# Mutational analysis of a minibinder against a RelE/ParE family toxin

The target was a type II toxin-antitoxin system RelE/ParE family toxin from unclassified Zunongwangia.

Target sequence: MAFKILITTEAKVDIAEGVEWYEDKSAGLGEKFLQDLDLQLNYISRFPEHFQTRDTGFREIGLDKFPYVIVYVFKSNNVIILAVFNTYQDPTKKP

Starting binder sequence: ERKRLERFAKLLIRRFERAKKQFDKELAKNGLENEEVIKSFEAIVEEAIEKLEEALEEGNATRVSLFEAYLEGMDELEEKEDEFIEFLEALKEQ

Modelled complex:
Amino acid sequence: MAFKILITTEAKVDIAEGVEWYEDKSAGLGEKFLQDLDLQLNYISRFPEHFQTRDTGFREIGLDKFPYVIVYVFKSNNVIILAVFNTYQDPTKKP
Amino acid sequence: ERKRLERFAKLLIRRFERAKKQFDKELAKNGLENEEVIKSFEAIVEEAIEKLEEALEEGNATRVSLFEAYLEGMDELEEKEDEFIEFLEALKEQ
């Protein structure tokens, strides 16, 4: 049984920017980024507590082929996606 | 700007088209091919594409509004995939 994924507006912006970033680098690469993201969302929808909460109180799952992490919380049986953060970004911009 | 929105929409439409292909492959792989289900899922995919195109044509269209329409479409496709597979597995056991 999979839990519901709720994506914040900030995370939606993050995802759209990531897709455009990779598509600008190479045609089709944005689609591969989105495919990797979708795989990880499906995983945490089924196993939201597999990854421990960090000092921030948030959980993280990394993308498989791209240097990004999905920052989320599991609350009231919902997986809430707070950000999709490039691991090369300034960590002070993370939630 | 309009050109980048259209490129983004095309990318999302290709994702819907790949979901259709992947569903057909999954049915074949599991011995669940069914012409009526395949046609029904195709119609649902086409509806999701139409809704995305409607979002693109809105005067206040943004990358976020397109992505929201995409997420809604993908949620519907995933729900229907599960329903069709459950239905087909039940038929196979009869």

All structures and binding effects described here came from a prediction model and are plausible estimates rather than measurements.

## 1. R4E

R4E reduced predicted binding, and the starting design was retained. Arg4, in binder helix 1, had formed a salt bridge with target Asp24, whereas the mutant could not be placed reliably on the target. Reversing the charge probably turned an attraction into a repulsion.

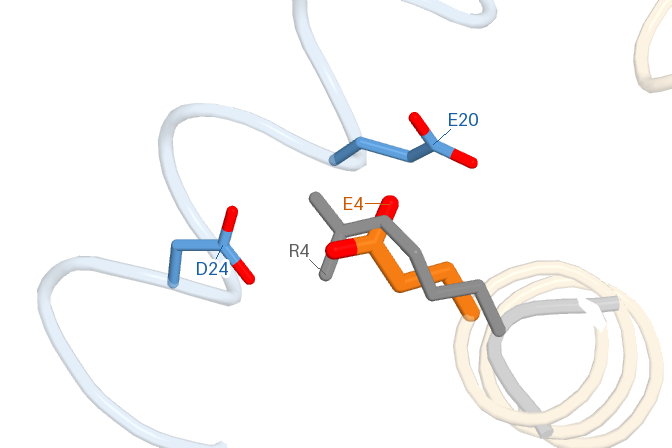
R4E beside target Glu20 and Asp24, with the old side chain in gray, the new one in orange and target residues in blue. Only one of the repeated predictions is pictured each time, with dashes for its possible hydrogen bonds; a bond that most other predictions lack is treated as absent in the text.

## 2. R18F

Predicted affinity increased with R18F, which was carried forward. This helix 1 position exchanged a salt bridge with target Glu31 for a glancing contact with target Gln35, and binder Tyr70 gained a hydrogen bond to target Asp38. The lost bridge may have been dispensable because binder Arg14 also paired with Glu31.

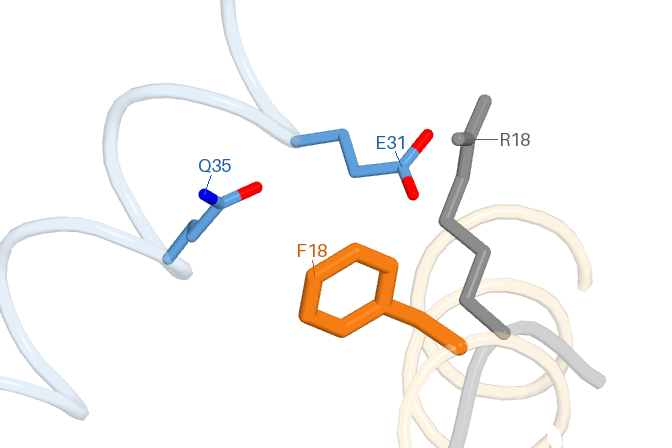
R18F with target Glu31 and Gln35.

## 3. R14H+R15Y+E68K

R14H+R15Y+E68K sharply reduced predicted binding relative to the best design so far and was discarded. Binder Arg14 and Arg15 in helix 1 and Glu68 in helix 3 had formed salt bridges with target Glu31, Asp38 and Lys12, respectively. The mutant had no well-defined binding mode. Disrupted charge pairing was the likely cause, although the individual effects could not be separated.

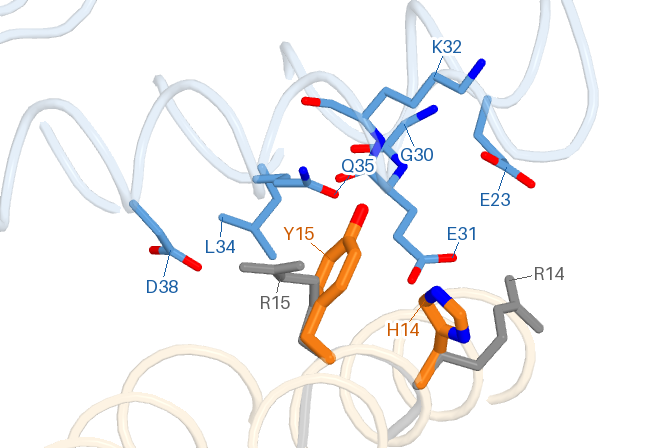
R15Y and R14H, superimposed on the earlier complex, with nearby target residues including Glu31, Leu34, Gln35 and Asp38.

## 4. G59E

G59E left predicted binding essentially unchanged and was not kept. Neither glycine nor glutamate at this binder loop position made persistent contact with the target, so the added charge presumably had little to act on.

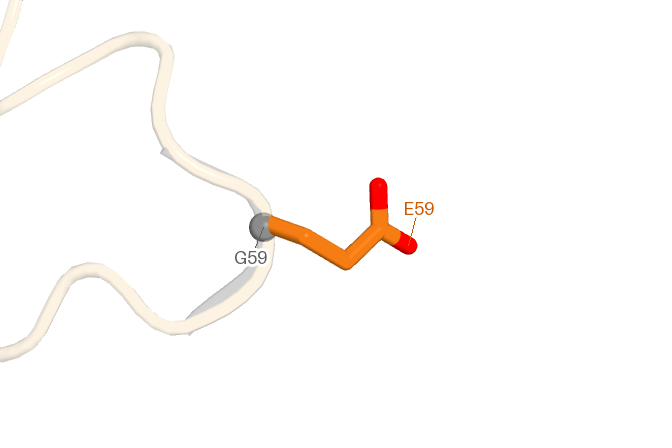
G59E, with no target residue near enough to be shown.

## 5. R4K+F18R+M74K

With R4K+F18R+M74K, predicted affinity decreased, and the mutant was set aside. Binder Lys4 only grazed target Glu20 and Asp24, with which Arg4 had formed salt bridges. Binder Arg18 regained its bridge to target Glu31, and Lys74 in helix 3 paired with target Asp38, where methionine had made no lasting contact.

Elsewhere, binder Arg15 stopped packing against target Gln35, and binder Tyr70 lost its hydrogen bond to target Asp38. The new salt bridges apparently did not offset the combined losses.

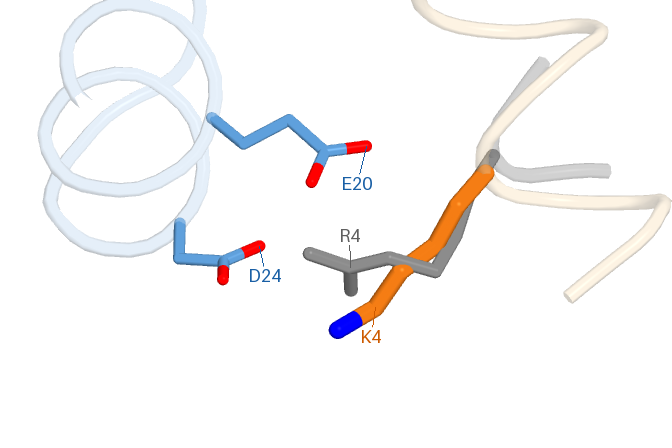
R4K with target Glu20 and Asp24.

## 6. R4N

R4N lowered predicted affinity and was not retained. The salt bridges from binder Arg4 to target Glu20 and Asp24 gave way to a marginal contact with Glu20. Short and neutral, asparagine probably lacked both the reach and the charge to engage this acidic patch.

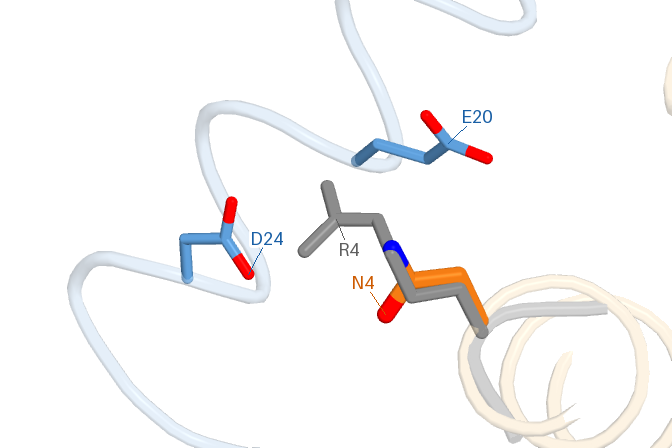
R4N with target Glu20 and Asp24.

## 7. R4E+R14H+F67N

Predicted binding was greatly reduced by R4E+R14H+F67N, and the best design so far stood. Binder Arg4 had paired with target Glu20 and Asp24, and binder Arg14 with target Glu31. Phe67, in binder helix 3, had rested against target Lys12, Ile15 and Leu34.

No reliable complex was obtained for the mutant. R4E had already been unfavorable alone, and losing another arginine and an aromatic ring on a largely nonpolar surface plausibly added to the cost.

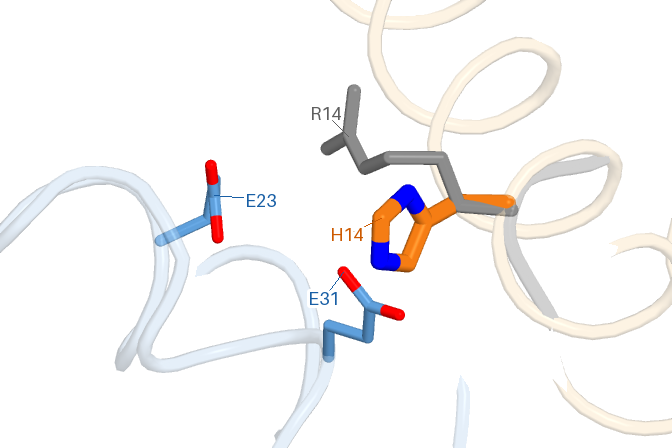
R14H, superimposed on the earlier complex, with target Glu23 and Glu31.

## 8. L11I

L11I improved predicted binding and joined R18F in the best design so far. In binder helix 1, Leu11 had packed against target Val19, Gly30 and Glu31. Ile11 kept Val19 and Glu31 but contacted Glu23 in place of Gly30. The two side chains are alike in size and hydrophobicity, so the gain probably reflected a better fit of the β-branched shape.

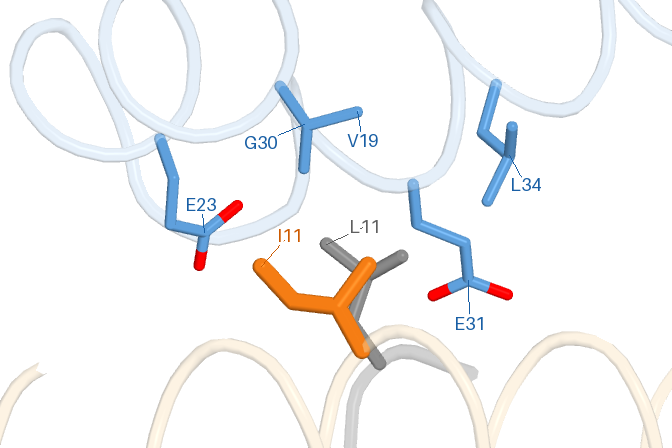
L11I with target Val19, Glu23, Gly30, Glu31 and Leu34.

## 9. M74R

Predicted affinity rose with M74R, and the mutation was kept. Binder Met74 had not consistently reached the target, whereas Arg74 lay against target Asp38, formed a salt bridge with it and hydrogen-bonded to target Asn42. The long side chain and its guanidinium group appeared to extend the interface along helix 3. Lysine had also reached Asp38 in mutant 5, where the accompanying mutations may have masked a benefit.

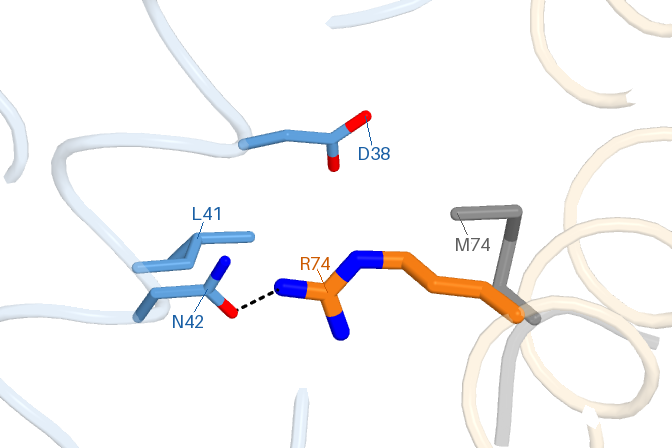
M74R with target Asp38, Leu41 and Asn42.

## 10. R63P

R63P decreased predicted affinity and was dropped. Arg63, in binder helix 3, had packed against target Ala16 and formed a salt bridge with target Glu20, while proline only brushed Ala16. Besides removing the charge, proline lacks a backbone amide hydrogen and may have disturbed the helix.

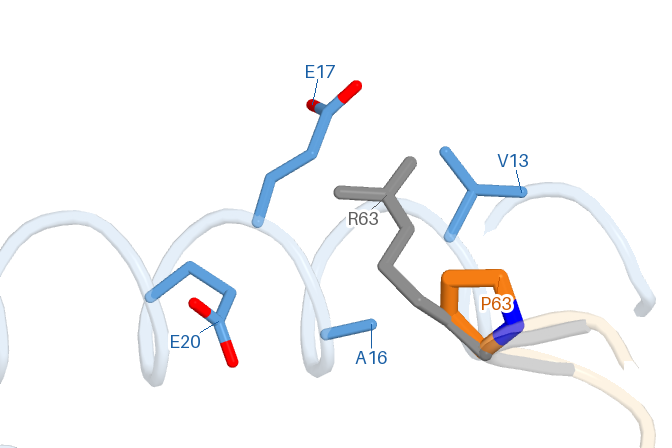
R63P with target Val13, Ala16, Glu17 and Glu20.

## 11. R7Y+F8L+F18S

R7Y+F8L+F18S caused a large decrease in predicted affinity and was discarded. Along binder helix 1, Arg7 had contacted target Glu23 and paired with target Asp24, Phe8 had covered target Ala16 and Val19, and Phe18 had leaned on target Gln35. The mutant's position on the target was uncertain. Losing a charge while shrinking two packing residues probably weakened this face of the helix, but no single mutation could be blamed.

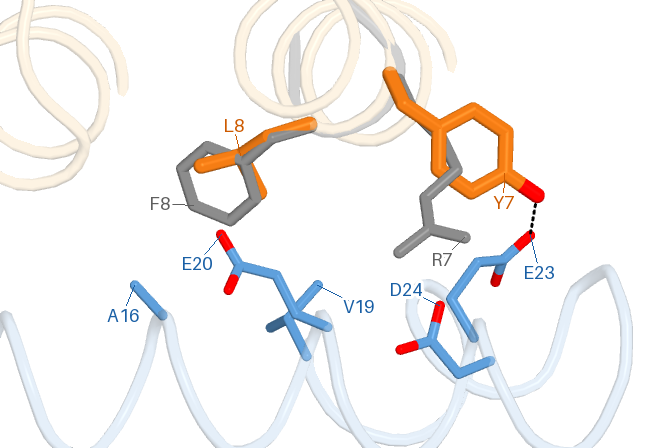
R7Y and F8L with target Ala16, Val19, Glu20, Glu23 and Asp24.

## 12. E78Q

Predicted binding was about the same with E78Q, which was not carried forward. Both glutamate and glutamine at this helix 3 position only skimmed target Asn42. Packing of binder Arg14 against target Glu31 and of binder Val64 against target Lys12 was lost without evident cost.

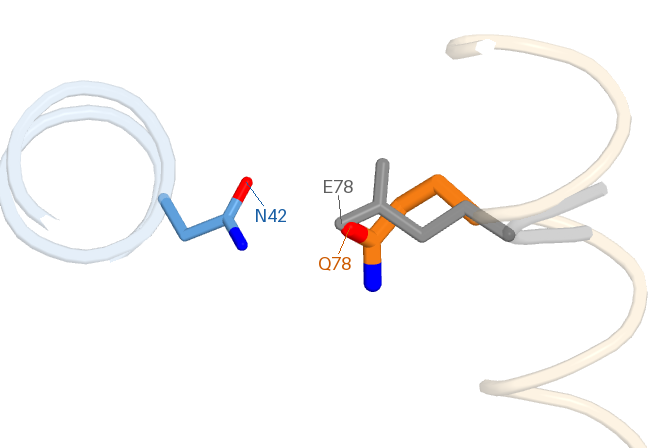
E78Q with target Asn42.

## 13. F18R

The reversion F18R strongly reduced predicted binding, so Phe18 stayed. Binder Arg18 packed against target Glu31 and formed a salt bridge with it, replacing the contact between the phenyl ring and target Gln35. Binder Val64 also lost its packing against target Lys12.

As in mutant 2, phenylalanine was favored over a salt-bridging arginine, perhaps because the latter crowded positive charge near binder Arg14 and Arg15. The contacts alone did not explain the size of the effect.

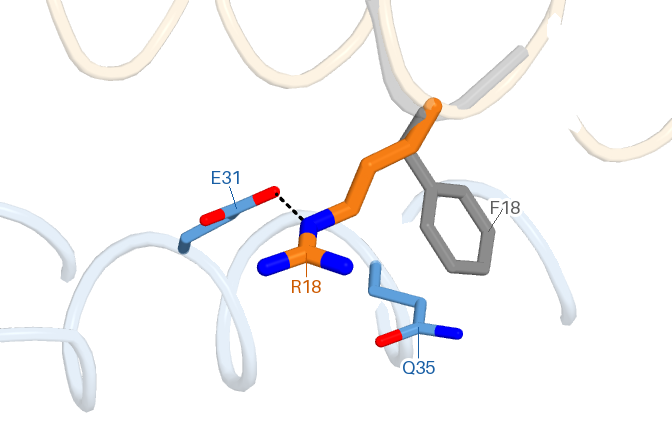
F18R with target Glu31 and Gln35.

## 14. R4M+R15Y+F67L

For R4M+R15Y+F67L, predicted affinity fell steeply, and none of the mutations was kept. Binder Met4 lost the salt bridge to target Asp24 and made only faint contacts. Binder Tyr15 still packed against target Leu34 and Gln35 but offered target Asp38 a hydrogen bond instead of a salt bridge. Binder Leu67 retained target Lys12 and Ile15 but no longer reached Leu34.

In addition, binder Glu78 approached the like-charged target Asp38, binder Tyr70 lost its hydrogen bond to that residue, and binder Val64 lost its packing against target Lys12. Poorer electrostatics and packing probably both contributed.

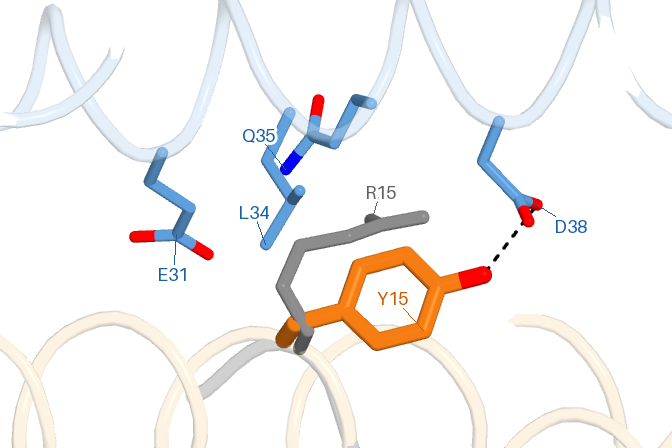
R15Y with target Glu31, Leu34, Gln35 and Asp38.

## 15. E68R

E68R greatly reduced predicted binding and was rejected. Binder Glu68 had lain against target Lys12 in a salt bridge, and the mutant yielded no dependable bound arrangement. Arginine presumably repelled the lysine, as E68K may have done in mutant 3. This part of an otherwise largely acidic site appeared to need a negative partner.

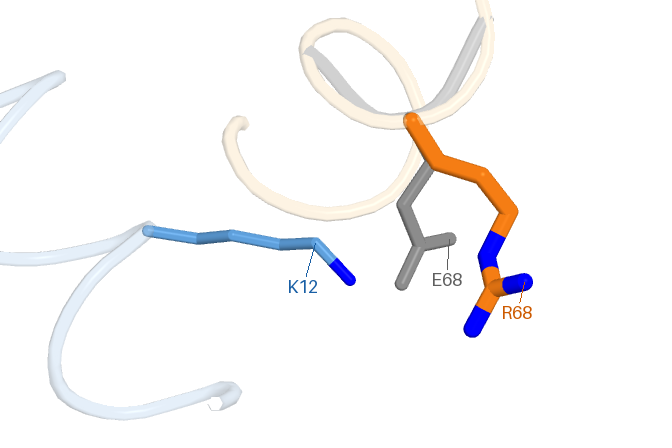
E68R with target Lys12.

## 16. R4M

R4M alone decreased predicted affinity, leaving the best design so far in place. The salt bridge from binder Arg4 to target Asp24 disappeared, and methionine found no stable contact. Together with the glutamate and asparagine mutants, this suggested that the position needed positive charge and that a long side chain was not enough.

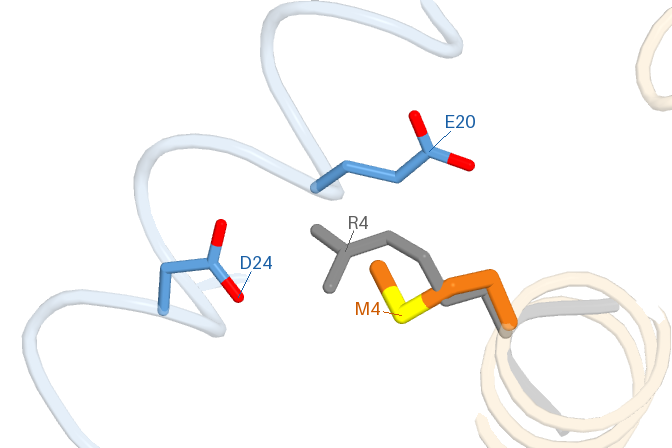
R4M with target Glu20 and Asp24.

## 17. E1S+D24F+V64L

E1S+D24F+V64L improved predicted binding, and all three mutations were kept. Binder positions 1, at the N terminus, and 24, in helix 1, had no persistent target contact before or after. Leu64, in helix 3, packed against target Lys12 as valine had.

Other contacts shifted. Binder Arg7 gained a salt bridge to target Glu20, binder Phe8 packed against the same residue, and binder Arg15 gained a hydrogen bond to target Gln35. Binder Arg63 lost its packing against target Ala16, and binder Tyr70 lost its contacts with target Leu34 and Asp38. The binder may have settled differently on the target, but the gain could not be assigned to any one mutation.

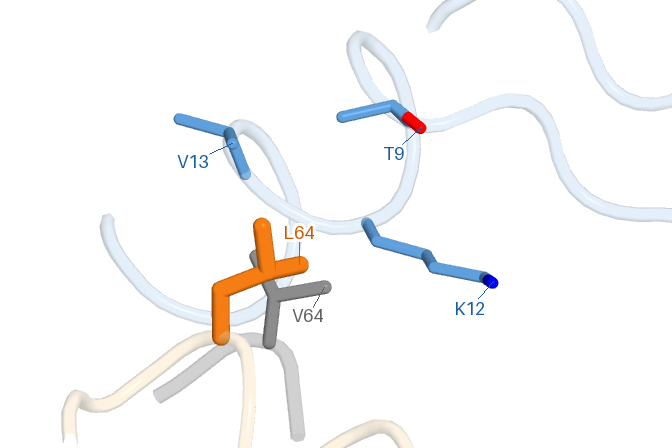
V64L with target Thr9, Lys12 and Val13.

## Final design and target preferences

The best design overall was mutant 17, which carried E1S+L11I+R18F+D24F+V64L+M74R. Its interface was modelled with confidence, and its predicted binding was greatly improved over the start.

Final binder sequence: SRKRLERFAKILIRRFEFAKKQFFKELAKNGLENEEVIKSFEAIVEEAIEKLEEALEEGNATRLSLFEAYLEGRDELEEKEDEFIEFLEALKEQ

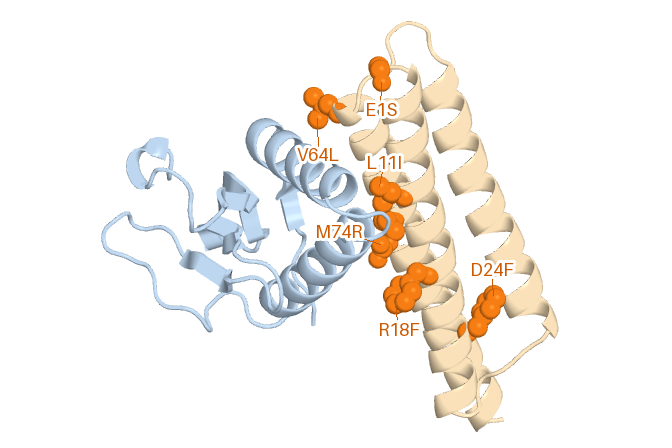
The final complex, with the target in pale blue, the binder in pale orange and side chains that differ from the start as orange spheres.

The predictions favored nonpolar packing from binder helices 1 and 3. The binder placed Phe8 against target Ala16 and Val19, Ile11 against Val19, Glu23 and Glu31, Phe18 against Gln35, Phe67 against Lys12, Ile15 and Leu34, and Leu71 against Ile7 and Lys12. Single mutations supported isoleucine over leucine at position 11 and phenylalanine over arginine at 18. Positions 8 and 67 were changed only in combinations, and 71 was never varied.

Around this core, the predictions favored locally matched charges: binder Arg4 and Arg7 for target Glu20 and Asp24, Arg14 for target Glu31, Arg15 and Arg74 for target Asp38, and Glu68 for target Lys12. The evidence was most direct at binder positions 4, 68 and 74. They disfavored neutral or acidic residues at 4, a positive charge at 68, proline in place of Arg63, and arginine at 18 despite the salt bridge it formed.